Scientist: A tryptophan beside a proline marks a loop at this site on our target, a bacterial DUF2252 domain-containing protein.

The target sequence is MGSITASVKRYEVWLEEQLGRQLVQADLDRKHRRMEESDFLFLRATCFRWAETAHELCPGLMGAPRVVSVGDAHIGNFGLWRDAEGRLIWGVNDFDEAAETPYALDLVRLAASALLARGRDRSVALDEISAAILGGYVEGLRAPAAFVLERRHLWLRDLVLASDEERERFWSALEQLPHASAPRAYREVLAAAMPDSDLAVVTVRRVAGLGSLGRPRWVGLADWHGGPVAREAKPLLPSAWSLIQGGDRKMRFAEIAFSKYRIADPWLKPRKGIVVRRLAPNSRKLDFPALADPGLMRRLLTAMGAELANLHSARRSRARAIAEDLEARKPAWLRDAAGRVAEATRQDRVAWRARR

The starting minibinder, 91 residues long, is GMEEMVDNILAAAKTIKDHPDYEEANRLLRKARRAARKYDRTGDEKYAREALRLLLEAFALLESSKTPRMRVLSMKTYAILEIYFPDHLPQ

This is the structural model for those sequences.
């Protein structure tokens, strides 16, 4: 594997080519500092590194059946939204890195992310993490079903729904951001995404996420019927996986975001070069060590595996091919691959911290 | 194939099939499903071009709506365009 510092440089050169004057250098500098803080944050920040090294870390998985994958699956990539009926939905909530890959790679990255986020908490071992994710995935292949949190999944709603205090902090944080004039293209898509075309929309630049730091995030804020509404717009760029695939720039965002077994967010809208979404304080940020309940952690990981199956099962022939491939694999294949990816991530972070 | 993806849109629209604002889009999507079936069976590009024309027209109608259900249907239509017609994606 090439050096992590060289990988970061190549990726950020490409990112600058995509964004030009939109590139936010202060956010890249922040990303570089966040990459030093923990192995989990390092993994989240470096999907491009995963894309370029997966064939070396997971050679036996590269021939597995291919699906439109999340690409950047990790435990922090799950969240809440509301459907067309206003029901609360849980699932994968970021498809910026969606790409066609072997199905197994999403599972490996998810498992590795859980291991790294666990930190010093040894109450759930890697083999238990892997078994929970695979168990959920296999059941989801058999019976794909979205997570509607209105009755059947109240345990999950209780775990992930933001508190009143978290909601207040969300709005206060947006209100404290200095007003800034977004570029015309962003102002236009934000205004068009409002529930009423006549709303007076104020724009702010938001710093959020980790892997996407360096890309601008523009938020439109307005008052509508006595309460705030927000929309977020960010660049829609080719996946880091497309860089490895010889510059194939085929977008897979809409394909996975609006796939058969995912309940769509009616406010999510990819357009040429920009994606707009509803921004609302629906979910809390989960802290895996703070769960302090191994049973709850395994249950959440099982749900995450099932959600990946929902996304991978968009075509029925794919579910059968995946099930057959899983039957042929050694029982510990996910544990072993996730362990290798987690260790490679740790080594890259050590090298990154020593780059000076 | 393409037919299955169009059929999934029609299934997702089942609850609004009689809505006046959806009726024309439904007609276009049913025609697109037919063209998609012929394309899936034959590989003949004339059926792909017909499906593309119908899908673009349906997308334009669905996108013009502000209702949450129409927004979802427009994006499911956009997803077919992303997969099969990436060089013709709407602005």
């Amino acid at each position: 594997m090439g050096s992590i510092t060289a990988s970061v440089k190549r990726y950020e050169v490409w990112l600058e080519e995509q964004l030009g004057r939109q590139l936010v250098q202060a956010d890249l500098d922040r990303k570089h500092r966040r990459m030093e803080e923990s192995d989990f944050l390092f993994l989240r920040a470096t999907c491009f590194r995963w894309a370029e090294t997966a064939h070396e870390l997971c050679p036996g998985l590269m021939g597995a059946p291919r699906v439109v994958s999340v690409g950047d699956a990790h435990i922090g990539n799950f969240g809440l939204w509301r459907d067309a009926e206003g029901r609360l939905i849980w699932g994968v909530n970021d498809f910026d890195e969606a790409a066609e890959t072997p199905y197994a790679l999403d599972l490996v990255r998810l498992a590795a992310s859980a291991l790294l986020a666990r930190g010093r908490d040894r109450s759930v071992a890697l083999d238990e993490i892997s078994a929970a994710i695979l168990g959920g995935y296999v059941e989801g292949l058999r019976a794909p079903a979205a997570f509607v949190l209105e009755r059947r999944h109240l345990w999950l709603r209780d775990l992930v729904l933001a508190s009143d205090e978290e909601r207040e902090r969300f709005w206060s944080a947006l209100e404290q951001l200095p007003h800034a004039s977004a570029p015309r293209a962003y102002r236009e898509v934000l205004a068009a995404a409002m529930p009423d075309s006549d709303l007076a929309v104020v724009t702010v630049r938001r710093v959020a996420g980790l892997g996407s730091l360096g890309r601008p995030r523009w938020v439109g804020l307005a008052d509508w019927h006595g309460g705030p509404v927000a929309r977020e717009a960010k660049p829609l760029l080719p996946s880091a996986w497309s860089l490895i695939q010889g510059g194939d720039r085929k977008m897979r965002f809409a394909e996975i975001a609006f796939s058969k077994y995912r309940i769509a967010d009616p406010w999510l809208k990819p357009r040429k070069g920009i994606v707009v979404r509803r921004l609302a304080p629906n979910s809390r940020k989960l802290d895996f060590p703070a769960l302090a309940d191994p049973g709850l952690m395994r249950r959440l990981l099982t749900a995450m595996g099932a959600e990946l199956a929902n996304l991978h099962s968009a075509r029925r022939s794919r579910a059968r091919a995946i099930a057959e491939d899983l039957e042929a694999r050694k029982p510990a294949w996910l544990r072993d691959a996730a362990g290798r990816v987690a260790e490679a991530t740790r080594q890259d972070r050590v090298a990154w911290r020593a780059r000076r | 194939g393409m037919e299955e993806m169009v059929d999934n849109i029609l299934a997702a629209a089942k609850t609004i099939k009689d809505h006046p604002d959806y009726e024309e889009a439904n007609r276009l999507l049913r025609k697109a499903r037919r063209a998609a079936r012929k394309y899936d069976r034959t590989g003949d590009e004339k059926y792909a071009r017909e499906a593309l024309r119908l899908l673009l027209e349906a997308f334009a109608l669905l996108e013009s709506s502000k209702t949450p259900r129409m927004r979802v249907l427009s994006m499911k239509t956009y997803a077919i365009l992303e997969i099969y017609f990436p060089d013709h994606l709407p602005q």

How are its variants judged?

Colleague: Each is compared with the parent, the best design so far. All structures and binding outcomes are computed, and none is measured.

Scientist: On the binder's fourth helix, R69 forms a salt bridge with target E85, while R71 lies against target P266 and W267 and hydrogen-bonds to the P266 backbone. Is R69H with R71M an upgrade?

Colleague: Yes, a predicted upgrade, and it becomes the parent. H69 touches target A84 and hydrogen-bonds to E85, while M71 keeps the contacts with both rings. Binder E63 loses its salt bridge to target K269. Methionine may suit those nonpolar rings, but neither mutation can be credited alone.

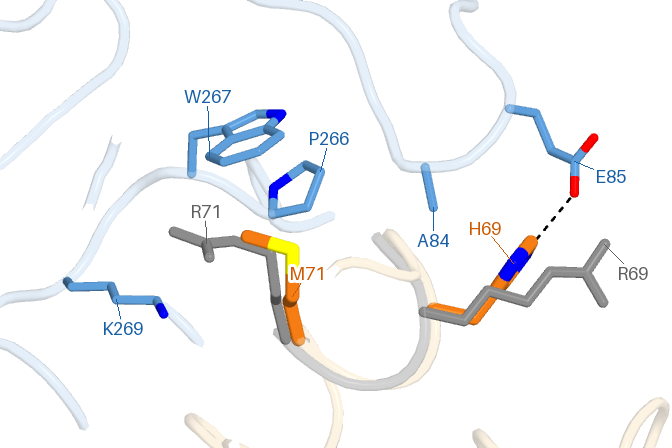
R69H and R71M, with old side chains gray, new ones orange, and target A84, E85, P266, W267 and K269 blue. Dashes in these pictures mark polar contacts in a single prediction; the text follows the consensus of the predictions, so the two can differ.

Scientist: Binder H69 touches target A84 and E85. Is the H69Y variant a poorer binder than the parent?

Colleague: No, it is modelled as equivalent, so H69 stays. Tyrosine makes the same contacts, suggesting that either polar ring serves.

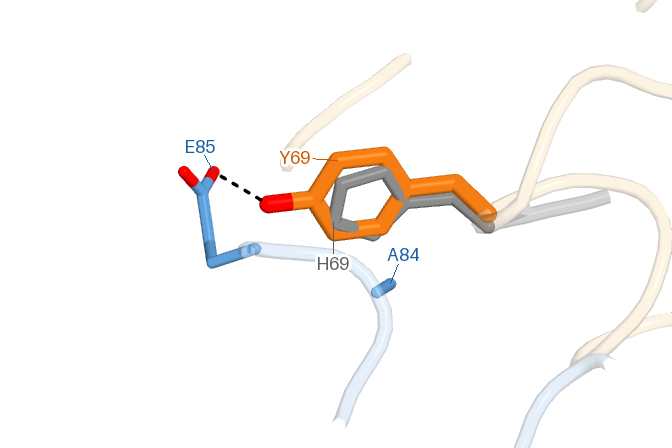
H69Y beside target A84 and E85.

Scientist: Binder I83 rests against target E255. Does I83A weaken binding?

Colleague: No, it strengthens predicted binding and is carried forward. The A83 backbone hydrogen-bonds to target K250, and binder E63 regains its bridge to target K269. A small side chain probably lets the helix settle more easily.

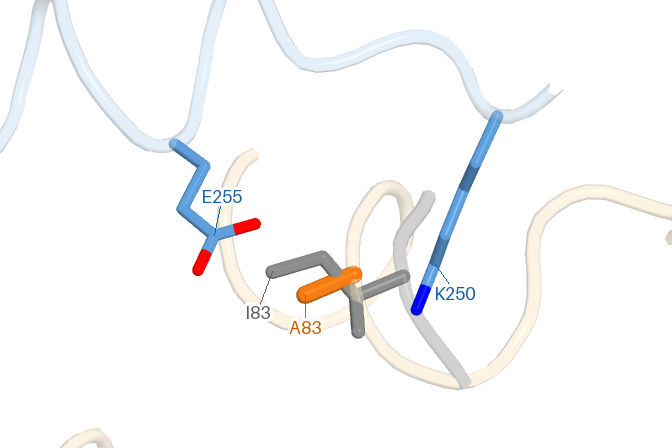
I83A near target K250 and E255.

Scientist: Binder M71 touches target P266 and W267, and binder E82 hydrogen-bonds to the target backbone at F253, A254 and E255. Is M71Q with E82L an upgrade?

Colleague: No, a large predicted downgrade. Q71 turns to target K269, and L82 touches only target M251. Leucine's side chain cannot accept hydrogen bonds, a likely cost, though leaving the rings may also matter.

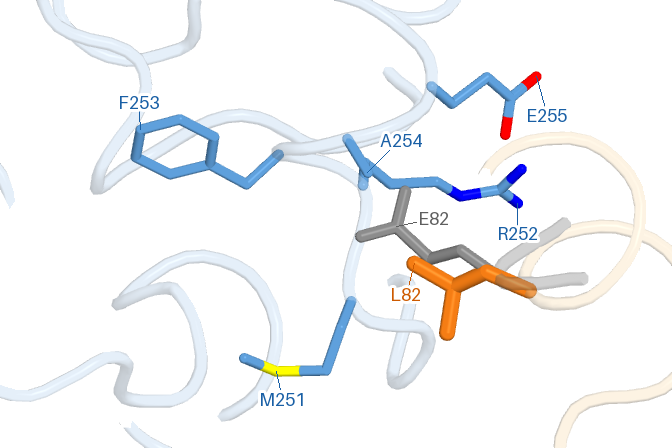
E82L beside target M251 through E255.

Scientist: Neither D21, on the binder's second helix, nor M70, on its fourth, steadily contacts the target. Is the variant with D21L and M70V a poorer binder?

Colleague: No, it is predicted to bind better and becomes the parent. Neither new residue makes steady contact, and binder E63 and Y78 lose interactions with target K269 and P270 respectively. The contacts don't explain the gain.

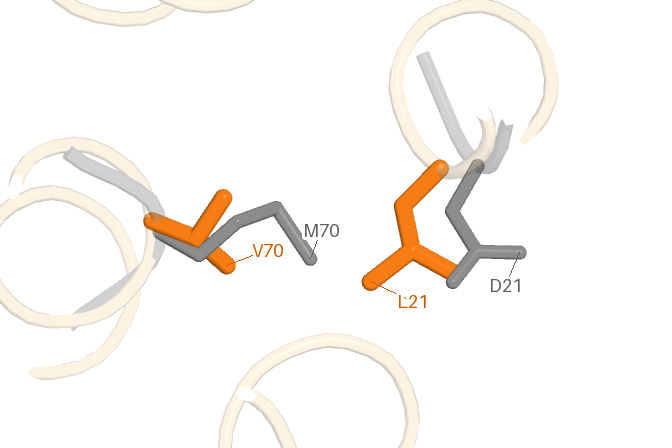
D21L and M70V, with no target residue close enough to draw.

Scientist: K66, in a binder loop, touches target P195 and hydrogen-bonds to the backbone of A192 and M194. Binder H69 bonds to target E85. Does K66G with H69F weaken binding?

Colleague: Yes, predicted binding falls sharply. Neither replacement keeps steady contact, and the binder shifts on the target. Both remove hydrogen-bonding groups, which may unmoor this end.

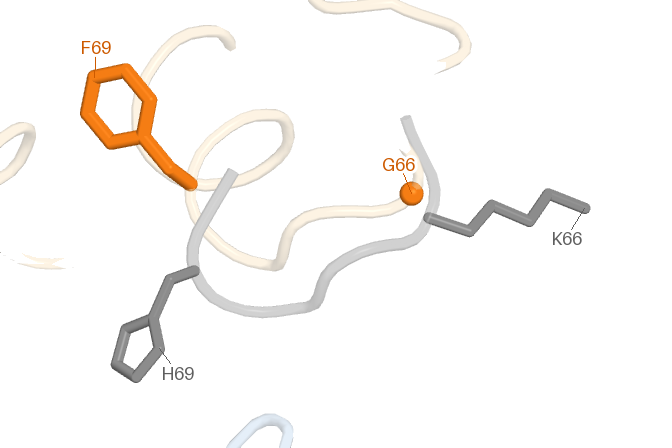
K66G and H69F, with the old binder laid onto the new pose.

Scientist: Is K66V alone an upgrade, replacing that lysine's reach to target A192 and M194?

Colleague: No, a predicted downgrade. V66 has no lasting contact, and binder F59 and E63 let go of target R271. The site probably favors a long side chain that can donate hydrogen bonds to backbone carbonyls.

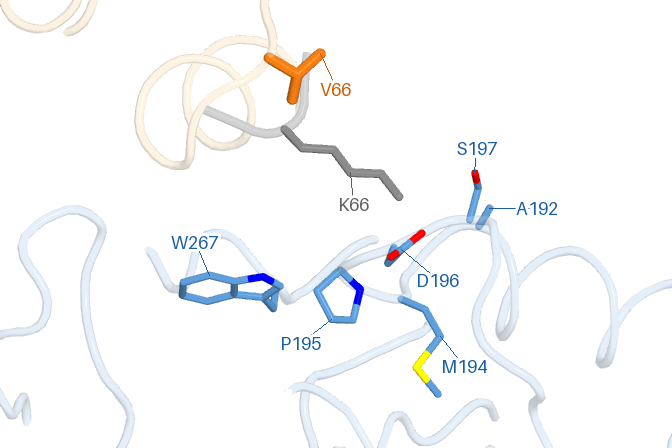
K66V near target A192, M194 and P195.

Scientist: E4, on the binder's first helix, touches target R315 and bonds to the R316 backbone. Is the E4W variant a poorer binder?

Colleague: No, it is computed to be equivalent, and E4 stays. W4 lies against target A314 and R315, perhaps offsetting the lost bond.

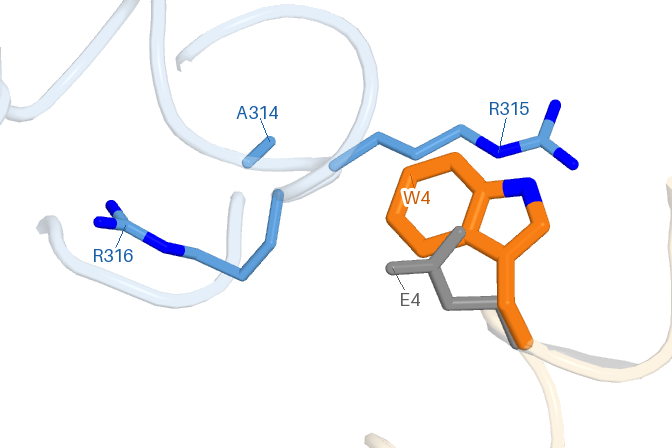
E4W beside target A314, R315 and R316.

Scientist: Binder N8 leans on target K260. Does N8E weaken binding?

Colleague: No, predicted binding looks unaffected, and the parent stands. E8 keeps that contact and adds a salt bridge to target R315, which may only repay the cost of shedding water.

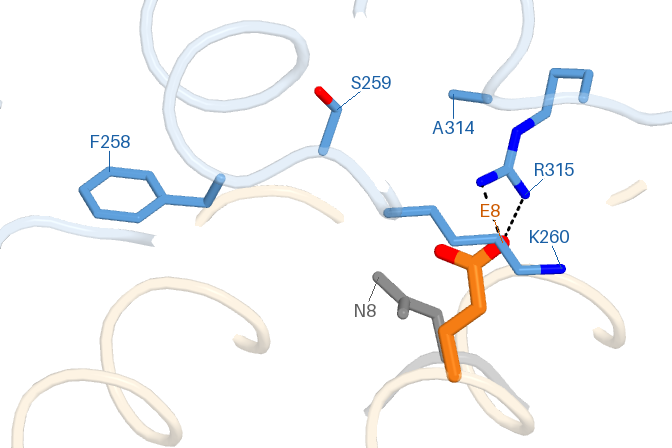
N8E near target K260 and R315.

Scientist: Binder Y78 touches target A254 and R271, and binder Y84 hydrogen-bonds to target R315. Is Y78F with Y84F an upgrade?

Colleague: No, more of a sidegrade in the predictions, so both tyrosines stay. F78 keeps the same neighbors, while F84 only grazes target R315. Neither hydroxyl seems essential.

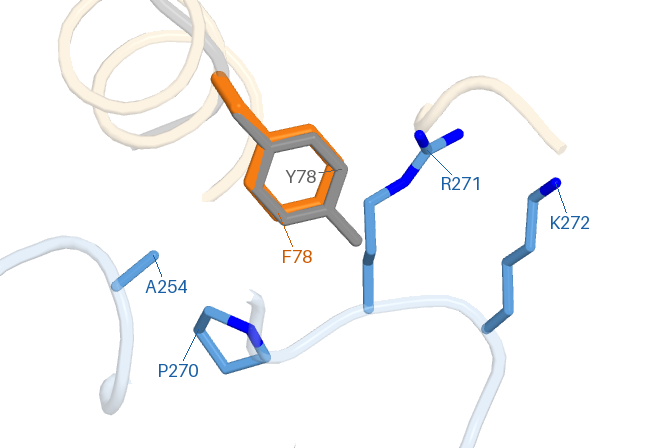
Y78F near target A254, P270 and R271.

Scientist: Binder N8 meets target K260, and binder A79 meets target A254. Is the variant with N8I and A79L a poorer binder?

Colleague: Yes, it is expected to be poorer. I8 makes no steady contact. L79 still meets target A254, but binder M75, K76 and Y78 each lose an interaction. Leucine may wedge the helix away, though its effect isn't isolated.

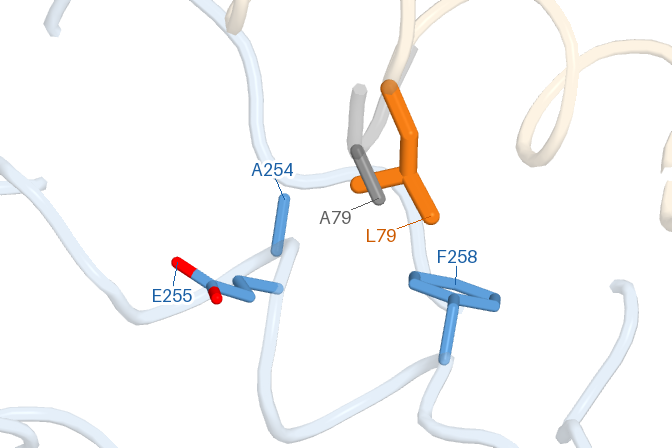
A79L near target A254, E255 and F258.

Scientist: Binder P68 sits against target A84 and P266, while binder E82 holds the target backbone from F253 to E255. Does P68W with E82Q weaken binding?

Colleague: Yes, greatly, according to the prediction. W68 adds contact with target W267, but the binder shifts and Q82 loses the bond to target E255. Added bulk, lost charge or both could be responsible.

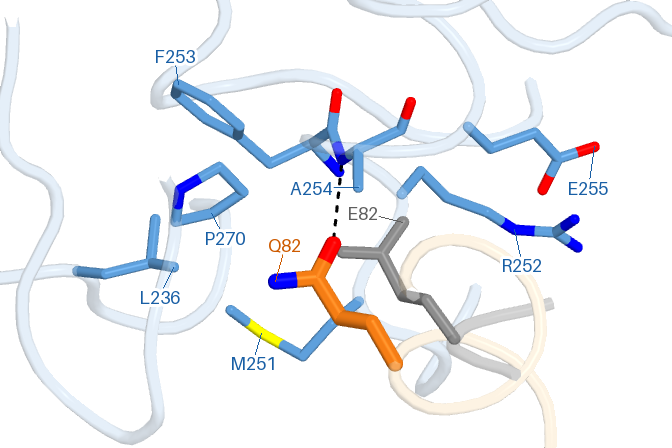
E82Q beside target M251 through E255.

Scientist: Binder A83 bonds through its backbone to target K250. Is A83W an upgrade?

Colleague: No, a modelled downgrade. W83 touches target K250 and R252 but lacks that bond. As with isoleucine, bulk here seems to hinder the backbone's approach.

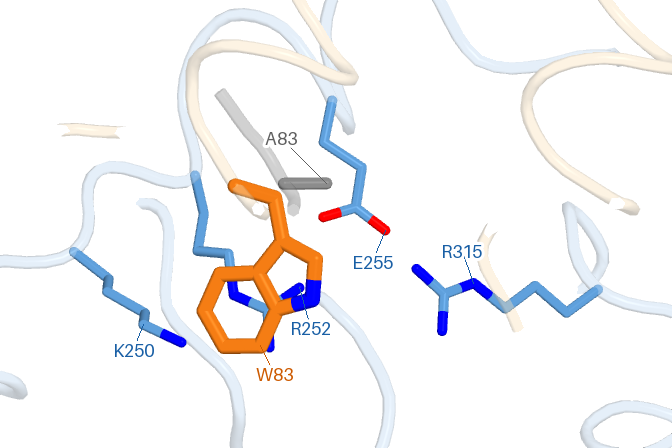
A83W near target K250, R252, E255 and R315.

Scientist: Binder V72 touches target A264 and P266, and binder A83 has its bond to target K250. Is the variant with V72Y and A83D a poorer binder?

Colleague: Yes, it is predicted to be far poorer. Y72 bonds to the target R262 backbone but leaves P266. D83 forms salt bridges with target K250 and R315, yet sits near negatively charged E255. Crowding by tyrosine or charge repulsion may outweigh the new bonds.

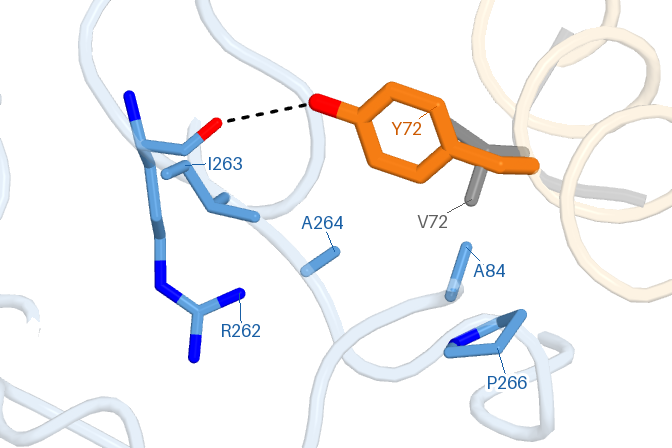
V72Y near target R262, A264 and P266.

Scientist: Binder K76 hydrogen-bonds to the target F258 backbone, and binder Y78 rests on target A254 and R271. Does K76A with Y78E weaken binding?

Colleague: Yes, predicted binding is far weaker. The binder cannot be placed reliably, so there are no new contacts to interpret. Losing a hydrogen-bond donor and a ring together may undermine the helix's fit.

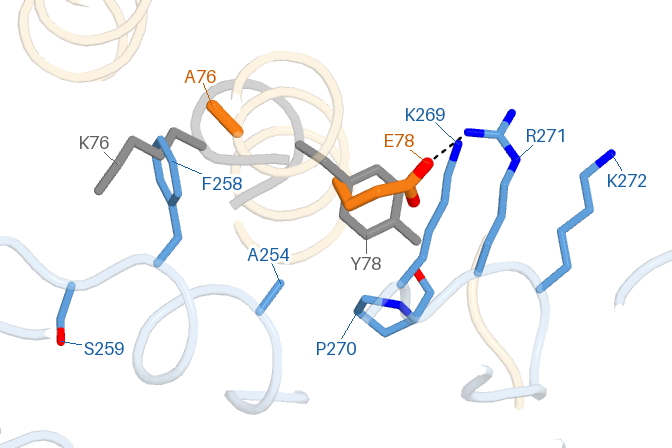
K76A and Y78E with target A254, F258 and R271.

Scientist: Binder M5 just brushes target E255 and R315. Is M5D an upgrade?

Colleague: No, a predicted sidegrade, so M5 stays. D5 forms a salt bridge with target R315, apparently worth little here.

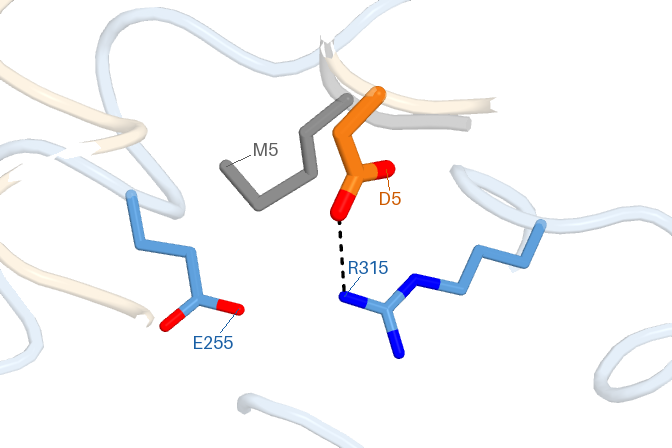
M5D near target E255 and R315.

Scientist: Which design is best overall?

Colleague: The one carrying D21L, R69H, M70V, R71M and I83A. It is predicted to bind far better than the start, with a confidently modelled interface.

Its sequence is GMEEMVDNILAAAKTIKDHPLYEEANRLLRKARRAARKYDRTGDEKYAREALRLLLEAFALLESSKTPHVMVLSMKTYAILEAYFPDHLPQ

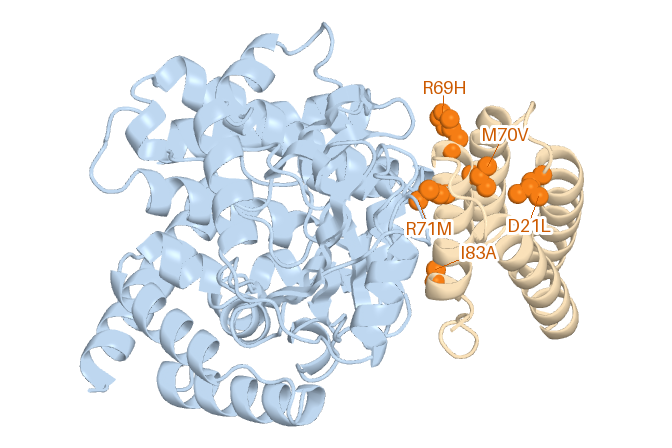
The whole final complex, with the target pale blue, the binder pale orange and side chains that differ from the start as orange spheres.

Scientist: What does this target want from a binder?

Colleague: The predictions favor a fourth helix that lays nonpolar P68, M71, V72 and M75 against the target stretch from F258 to P270. They also favor side chains that hydrogen-bond to the target's backbone: binder K66, K76 and E82, although only K66 is varied alone.

Elsewhere on the binder, they favor histidine or tyrosine at 69, an aromatic ring at 78, and alanine at 83 and possibly 79. L21 with V70 is favored for reasons the contacts don't reveal. Extra salt bridges to target R315 bring no predicted gain. The predictions argue against removing those backbone bonds and against bulk at binder position 83, and, less certainly because the mutations come in pairs, against bulk at 68, 72 and 79.